# Mutating a minibinder against a helix-turn-helix regulator

The target was a helix-turn-helix transcriptional regulator from Hyphomicrobiales.

Target sequence: MNIREIFALNLRTMRNAKGLSQEELAHRADVHRTYVSSLERCVYSPTIDMVDSIAKILGVEAFELLVSKRLSSTRKAVKPNSEPSSDL

Starting binder sequence: SMSPLQEAYELLKSGELPEHLRPLWAALERALDRAEARGDTITDEALGAAQREFEREFRKWKASQ

All structures and binding effects described here were predicted by computation, and none was measured.

## Design 1: Ser3→Leu

Grafting Ser3→Leu onto the starting binder was predicted to loosen its grip on the target greatly. Ser3, in the loop before the binder's first helix, had packed against the target's Tyr35 and Tyr44. With leucine there, the complex could not be modelled reliably, so crowding by the branched side chain was only a possible explanation. The starting binder remained the working design.

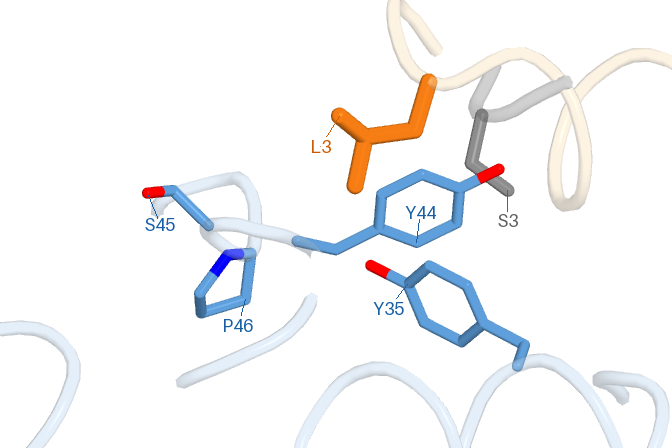
Ser3→Leu beside the target's Tyr35 and Tyr44, with the old side chain in gray, the new one in orange and target residues in blue. Throughout, dashed lines are the polar contacts of just the one model drawn; the text follows the consensus of the predictions, so the two can differ.

## Design 2: Leu47→Thr

Within the binder, the Leu47→Thr mutation decreased the predicted affinity for the target. Leu47, in the third helix, had lain against the target's Arg41, whereas threonine only grazed Arg41 and Ser37. The carbon stem of an arginine offers a nonpolar surface, which the shorter, more polar threonine probably covered less well. Leucine was retained.

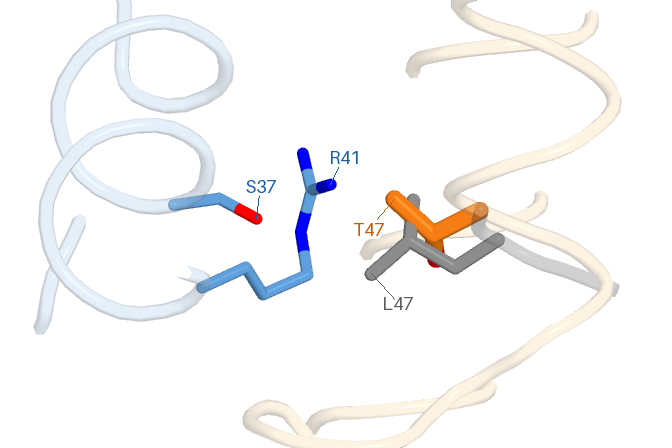
Leu47→Thr near the target's Ser37 and Arg41.

## Design 3: Leu32→Thr

Relative to the working design, Leu32→Thr gave a better predicted binder. From the second helix, leucine had touched the target's Arg33, Thr34 and Ser37, while threonine touched only Thr34.

Other contacts rearranged as well. The binder's Lys13 gained a salt bridge to the target's Asp30, and the binder's Tyr9 and Glu29 gained packing against the target's Val31 and Arg33, respectively. The binder's Gln6 lost a hydrogen bond to the backbone of the target's His32, and the binder's Glu36 exchanged the target's Arg33 for Arg15 as its salt-bridge partner. A smaller residue may have let the binder settle more comfortably on this polar patch. This became the working design.

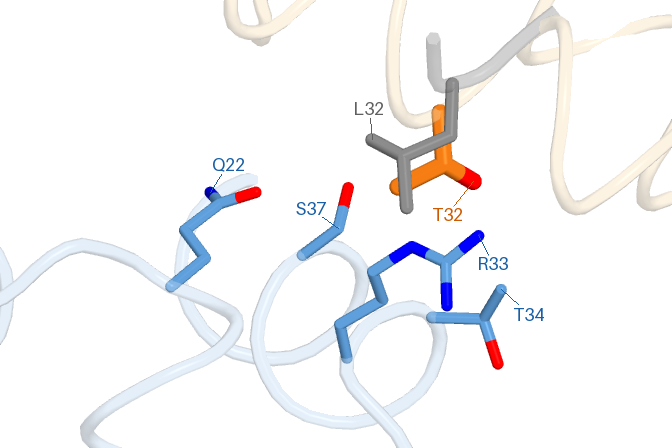
Leu32→Thr among the target's Gln22, Arg33, Thr34 and Ser37.

## Design 4: Glu36→Phe

Adding Glu36→Phe to the working design sharply loosened its modelled grip. Glu36, in the second helix, had formed a salt bridge with the target's Arg15 and a hydrogen bond with its Gln22. Phenylalanine could make neither and instead lay against the target's Gln22, Glu23 and Arg33, while the binder's Leu28 lost contact with the target's Thr34. The ring may have disturbed the neighboring packing, and the mutation was dropped.

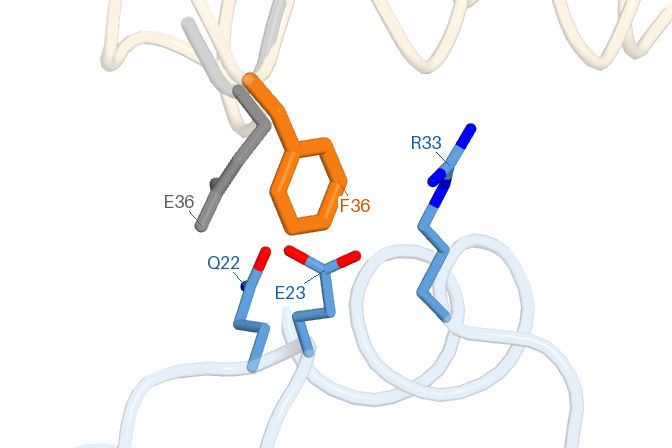
Glu36→Phe near the target's Gln22, Glu23 and Arg33, with the old binder laid onto the new pose.

## Design 5: Glu29→Lys

The Glu29→Lys mutation greatly decreased the binder's computed affinity. Glu29, in the second helix, had hydrogen-bonded to the target's His32 and packed against both His32 and Arg33. The lysine variant yielded no trustworthy bound structure. Plausibly, replacing a hydrogen-bond acceptor with a positive group suited neither the histidine nor the arginine. Glutamate stayed.

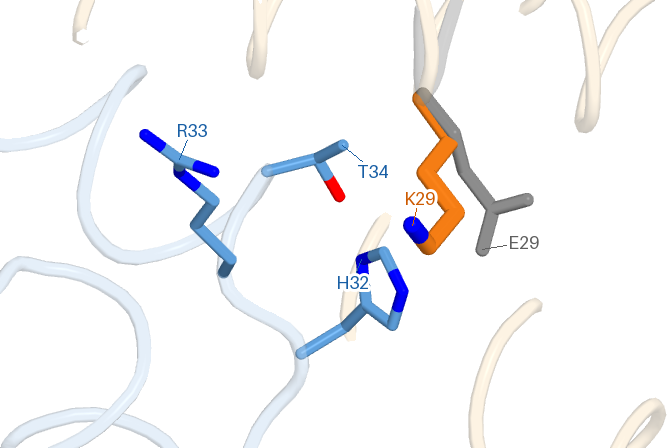
Glu29→Lys beside the target's His32, Arg33 and Thr34.

## Design 6: Ser3→Leu

Compared with the working design, which now carried Thr32, Ser3→Leu made a much poorer predicted binder. This time a bound structure was obtained, and leucine touched the target's Tyr35 and Tyr44 just as serine had. The contacts did not explain the loss, but leucine had now fared badly in two backgrounds and was again discarded.

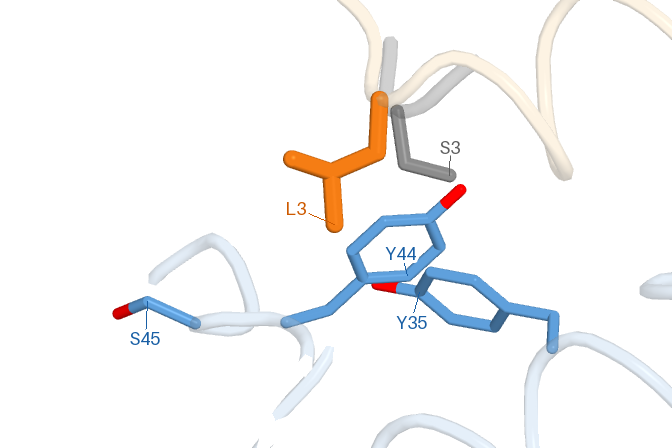
Ser3→Leu beside the target's Tyr35, Tyr44 and Ser45.

## Design 7: Tyr9→Trp

Grafting Tyr9→Trp onto the working design improved its predicted grip. Tyr9, in the first helix, had packed against the target's Val31 and His32, whereas tryptophan in this model packed against His32 alone. The gain therefore did not come from additional partners, though the broader indole ring may have covered the histidine better. Trp9 joined Thr32 in the working design.

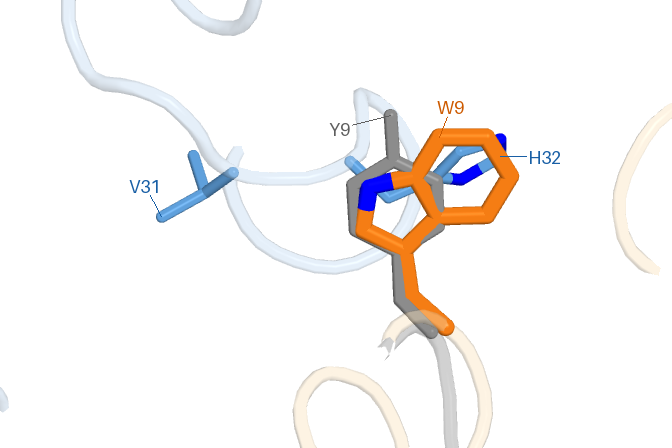
Tyr9→Trp next to the target's Val31 and His32.

## Design 8: Ser3→Phe

Within the binder, Ser3→Phe caused a large fall in predicted affinity. Phenylalanine kept serine's contacts with the target's Tyr35 and Tyr44, but the binder's Leu5 lost both its packing and its backbone hydrogen bond to that Tyr44. The rigid ring appeared to gain its place at a neighbor's expense. Serine was kept.

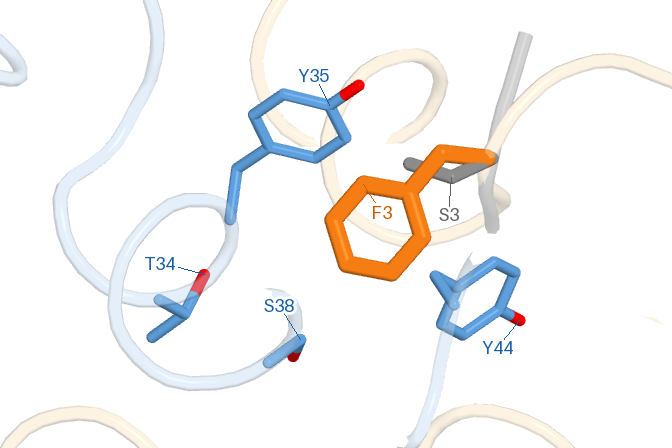
Ser3→Phe near the target's Tyr35, Ser38 and Tyr44.

## Design 9: Glu29→Gln

Relative to the working design, Glu29→Gln was predicted to make a far poorer binder. By now the binder's Glu29 formed a salt bridge with the target's Arg33 as well as its hydrogen bond to His32. With glutamine, no dependable pose emerged. Since glutamine has nearly the same shape but no charge, this result and the lysine result together suggested that the carboxylate itself mattered. The working design was unchanged.

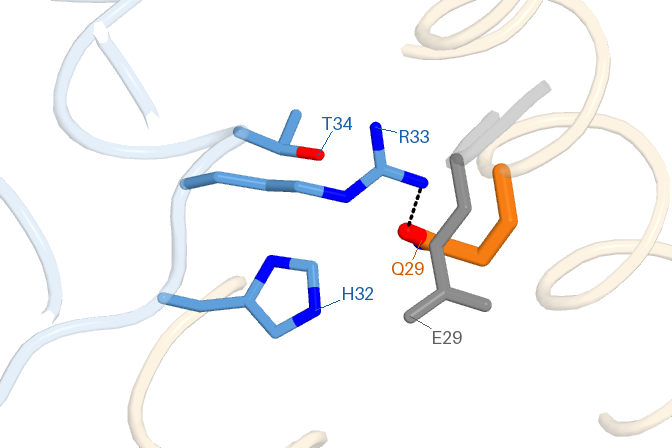
Glu29→Gln beside the target's His32, Arg33 and Thr34.

## Design 10: Asp33→Glu

Introducing Asp33→Glu greatly weakened the working design's computed hold on the target. Aspartate, in the binder's second helix, had formed a salt bridge with the target's Arg33, but glutamate merely packed against it. The binder's Glu29 also lost its bridge to that arginine, although Glu36 gained one. The charge was conserved, so the extra methylene probably put the carboxylate in the wrong place. Aspartate was retained.

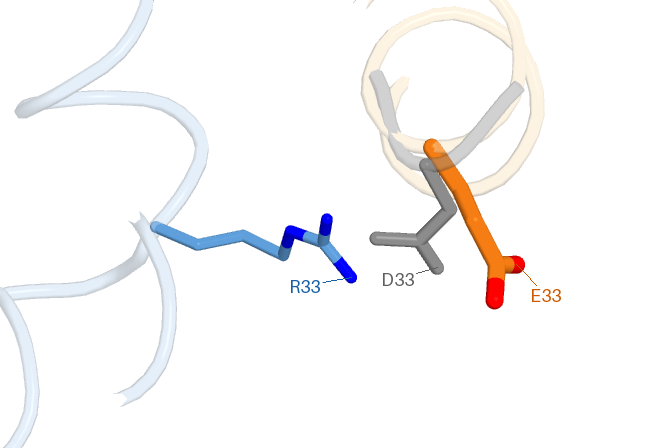
Asp33→Glu in the binder, facing the target's Arg33.

## Design 11: Gln6→Glu

The Gln6→Glu mutation increased the binder's predicted affinity. Gln6, in the first helix, had packed against the target's Val31 and, in the working design's model, hydrogen-bonded to the backbone of His32. Glutamate packed against the target's Tyr35 instead, which the binder's Ser3 no longer touched. The binder's Gln51 gained a hydrogen bond to the target's Tyr44, while the binder's Glu29 lost its salt bridge to the target's Arg33.

The new charge had no salt-bridge partner, so the benefit may have come from this rearrangement. Glu6 was carried forward with Trp9 and Thr32.

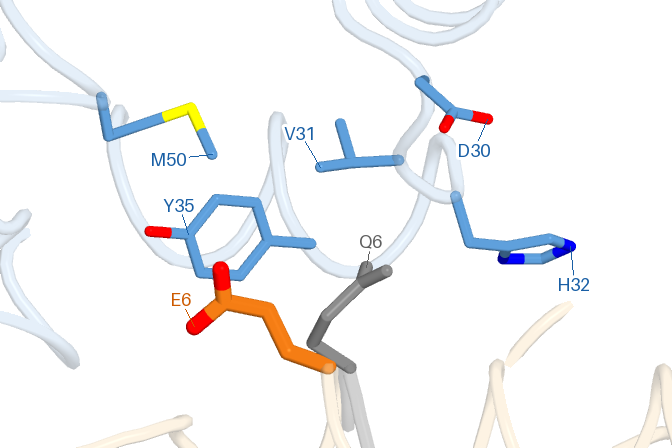
Gln6→Glu near the target's Val31, His32 and Tyr35.

## Design 12: Glu36→Ala

Compared with the working design, Glu36→Ala gave an essentially equivalent predicted binder. Alanine gave up the salt bridge to the target's Arg15 and the hydrogen bond to the backbone of its Gln22, and only brushed Gln22. Those polar contacts apparently added little, perhaps because water could satisfy the same groups. Their loss alone was thus unlikely to explain the phenylalanine result. With no gain, Glu36 stayed.

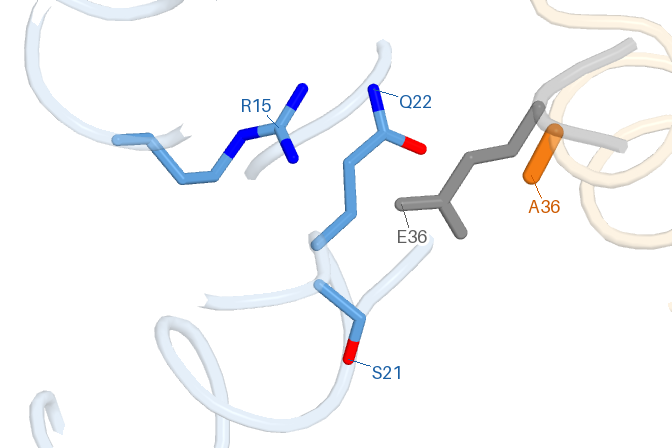
Glu36→Ala near the target's Arg15, Ser21 and Gln22.

## Design 13: Ser3→Met

Grafting Ser3→Met onto the working design left its modelled grip about the same. Both serine and methionine packed against the target's Tyr44. Being unbranched and flexible, methionine may have fitted where leucine and phenylalanine did not. However, it was tried with Glu6 present and position 3 clear of the target's Tyr35, so the background could also have mattered. It was not adopted.

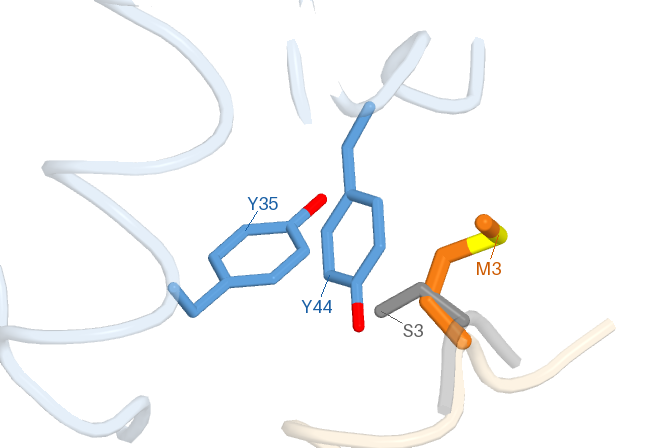
Ser3→Met beside the target's Tyr35 and Tyr44.

## Design 14: Leu47→Met

Within the binder, Leu47→Met steeply decreased the expected affinity. Methionine still packed against the target's Arg41, but the binder's Gln51 lost its hydrogen bond to the target's Tyr44. The binder's Glu10 and Glu36 also came close to like charges on the target, Asp30 and Glu23 respectively. Together with the threonine result, this suggested that leucine's particular shape helped seat the binder, and it was kept.

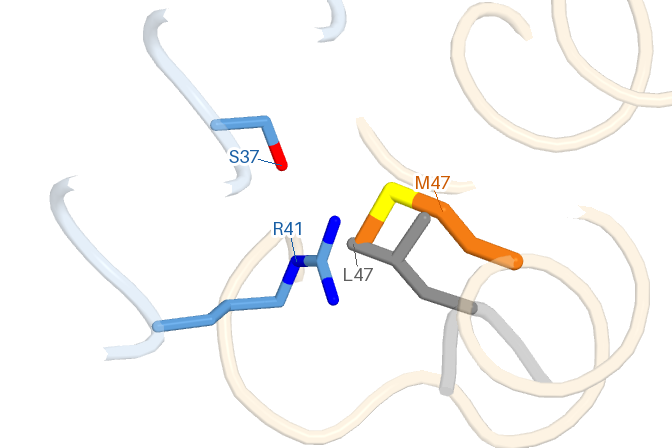
Leu47→Met near the target's Ser37 and Arg41.

## Design 15: Leu28→Thr

Relative to the working design, Leu28→Thr produced a much poorer predicted binder. Position 28, in the second helix, touched the target's Thr34 with either side chain, but the binder's Gln51 lost its hydrogen bond to the target's Tyr44. Shorter and more polar, threonine probably made a less snug nonpolar contact than leucine. The mutation was set aside.

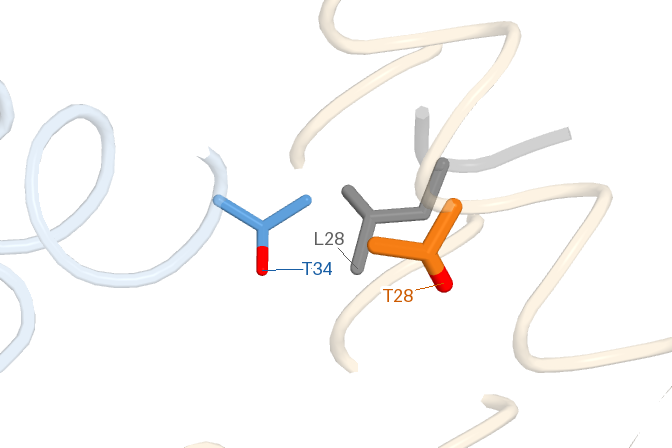
Leu28→Thr against the target's Thr34.

## Design 16: Glu36→Tyr

Adding Glu36→Tyr left the working design's predicted grip essentially unchanged. Tyrosine packed against the target's Ser21 and Gln22, replacing glutamate's polar bonds to Arg15 and Gln22. An aromatic ring was therefore acceptable here. Phenylalanine had occupied a different spot, by the target's Glu23 and Arg33, and in an earlier background, so the difference could not be assigned to the hydroxyl alone. Glu36 remained.

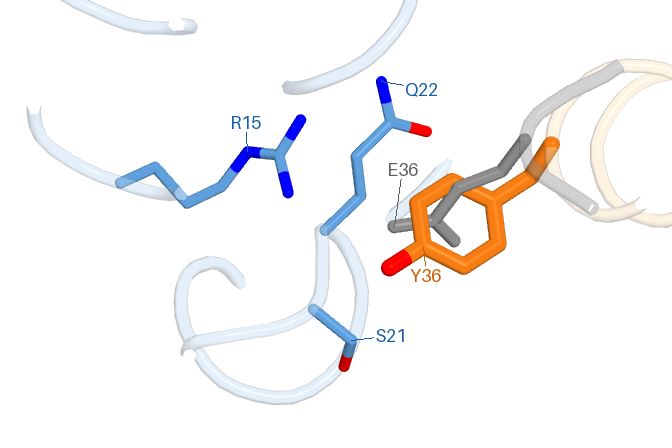
Glu36→Tyr near the target's Arg15, Ser21 and Gln22.

## Design 17: Glu6→Asp

The Glu6→Asp mutation greatly reduced the binder's computed affinity. Aspartate still touched the target's Tyr35, but the binder's Ser3 returned to that ring, and the binder's Gln51 switched its hydrogen bond from the target's Tyr44 to Ser38. Negative charge alone was evidently insufficient. Glutamate's longer reach, or its greater preference for helices, may have mattered, and it was retained.

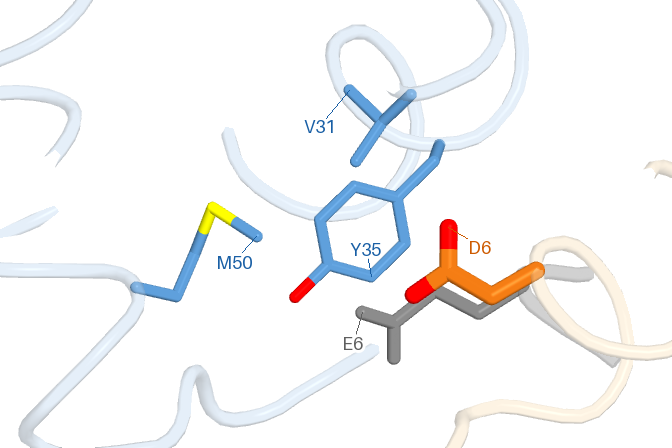
Glu6→Asp near the target's Val31, Tyr35 and Met50.

## Design 18: Asp33→Arg

Compared with the working design, Asp33→Arg made a far poorer predicted binder. The salt bridge to the target's Arg33 gave way to two positive side chains lying together, and the binder's Glu29 lost its hydrogen bond to the target's His32. The binder's Glu36 picked up a bridge to the target's Arg33, but this apparently could not offset the lost pairing and likely repulsion. Asp33 was kept.

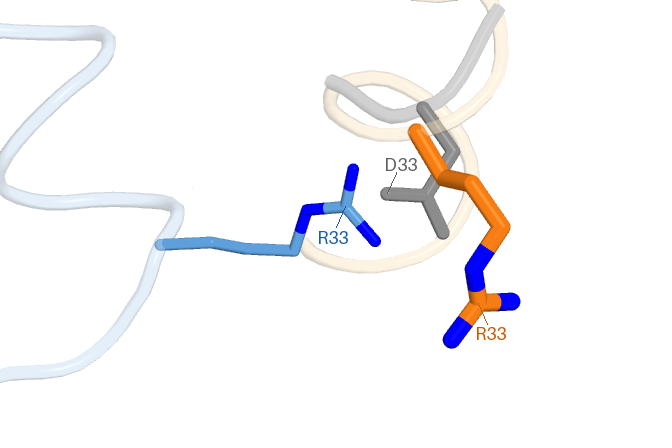
Asp33→Arg in the binder, facing the target's Arg33.

## Design 19: Leu28→Val

Grafting Leu28→Val onto the working design loosened its predicted grip. Like leucine, valine packed against the target's Thr34. It cost less than the similarly shaped threonine, which suggested that nonpolar character helped. Both substitutes were shorter than leucine and branched at the beta carbon, which tends to suit helices less well. Leu28 stayed.

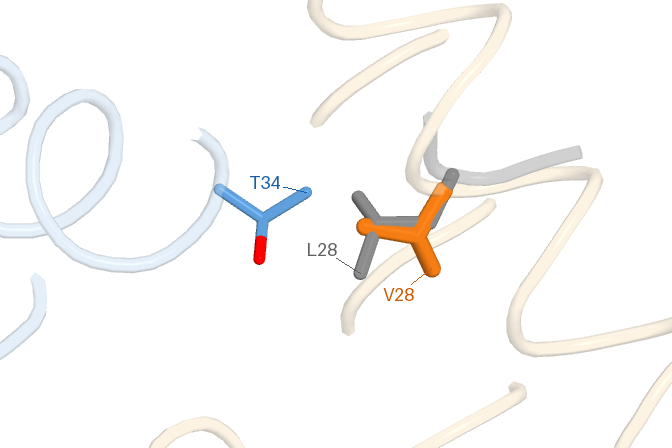
Leu28→Val against the target's Thr34.

## The final binder and what the target favored

The best binder overall was design 11, carrying Gln6→Glu, Tyr9→Trp and Leu32→Thr. It was predicted to bind far better than the starting binder, and its interface was modelled with confidence.

Final binder sequence: SMSPLEEAWELLKSGELPEHLRPLWAALERATDRAEARGDTITDEALGAAQREFEREFRKWKASQ

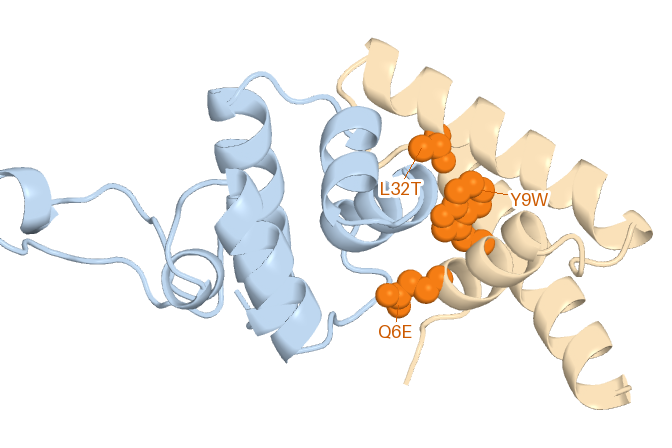
The whole final complex, with the target in pale blue, the binder in pale orange and the side chains that differ from the start as orange spheres.

The predictions favored acidic residues of the right length facing the target's His32 and Arg33: binder Glu29 for the histidine and binder Asp33 for the arginine. They also favored tryptophan at binder position 9, which touched the target's Val31 and His32 in the final model, and glutamate at position 6 against the target's Tyr35. The target's Thr34 was best served by binder Leu28 together with the smaller Thr32, and its Arg41 by binder Leu47. The binder's Pro4, Leu5, Gln51 and Glu55 met the target's Tyr44, and its Trp25 met the target's His32, but these positions were never varied.

Binder position 3 accepted serine or methionine, and position 36 accepted glutamate, alanine or tyrosine. The predictions argued against leucine or phenylalanine at 3, phenylalanine at 36, and neutralizing Glu29 or placing positive charge at 29 or 33. They also disfavored seemingly conservative swaps at 6, 28, 33 and 47, where side-chain length and shape appeared to matter even when charge or nonpolar character was preserved.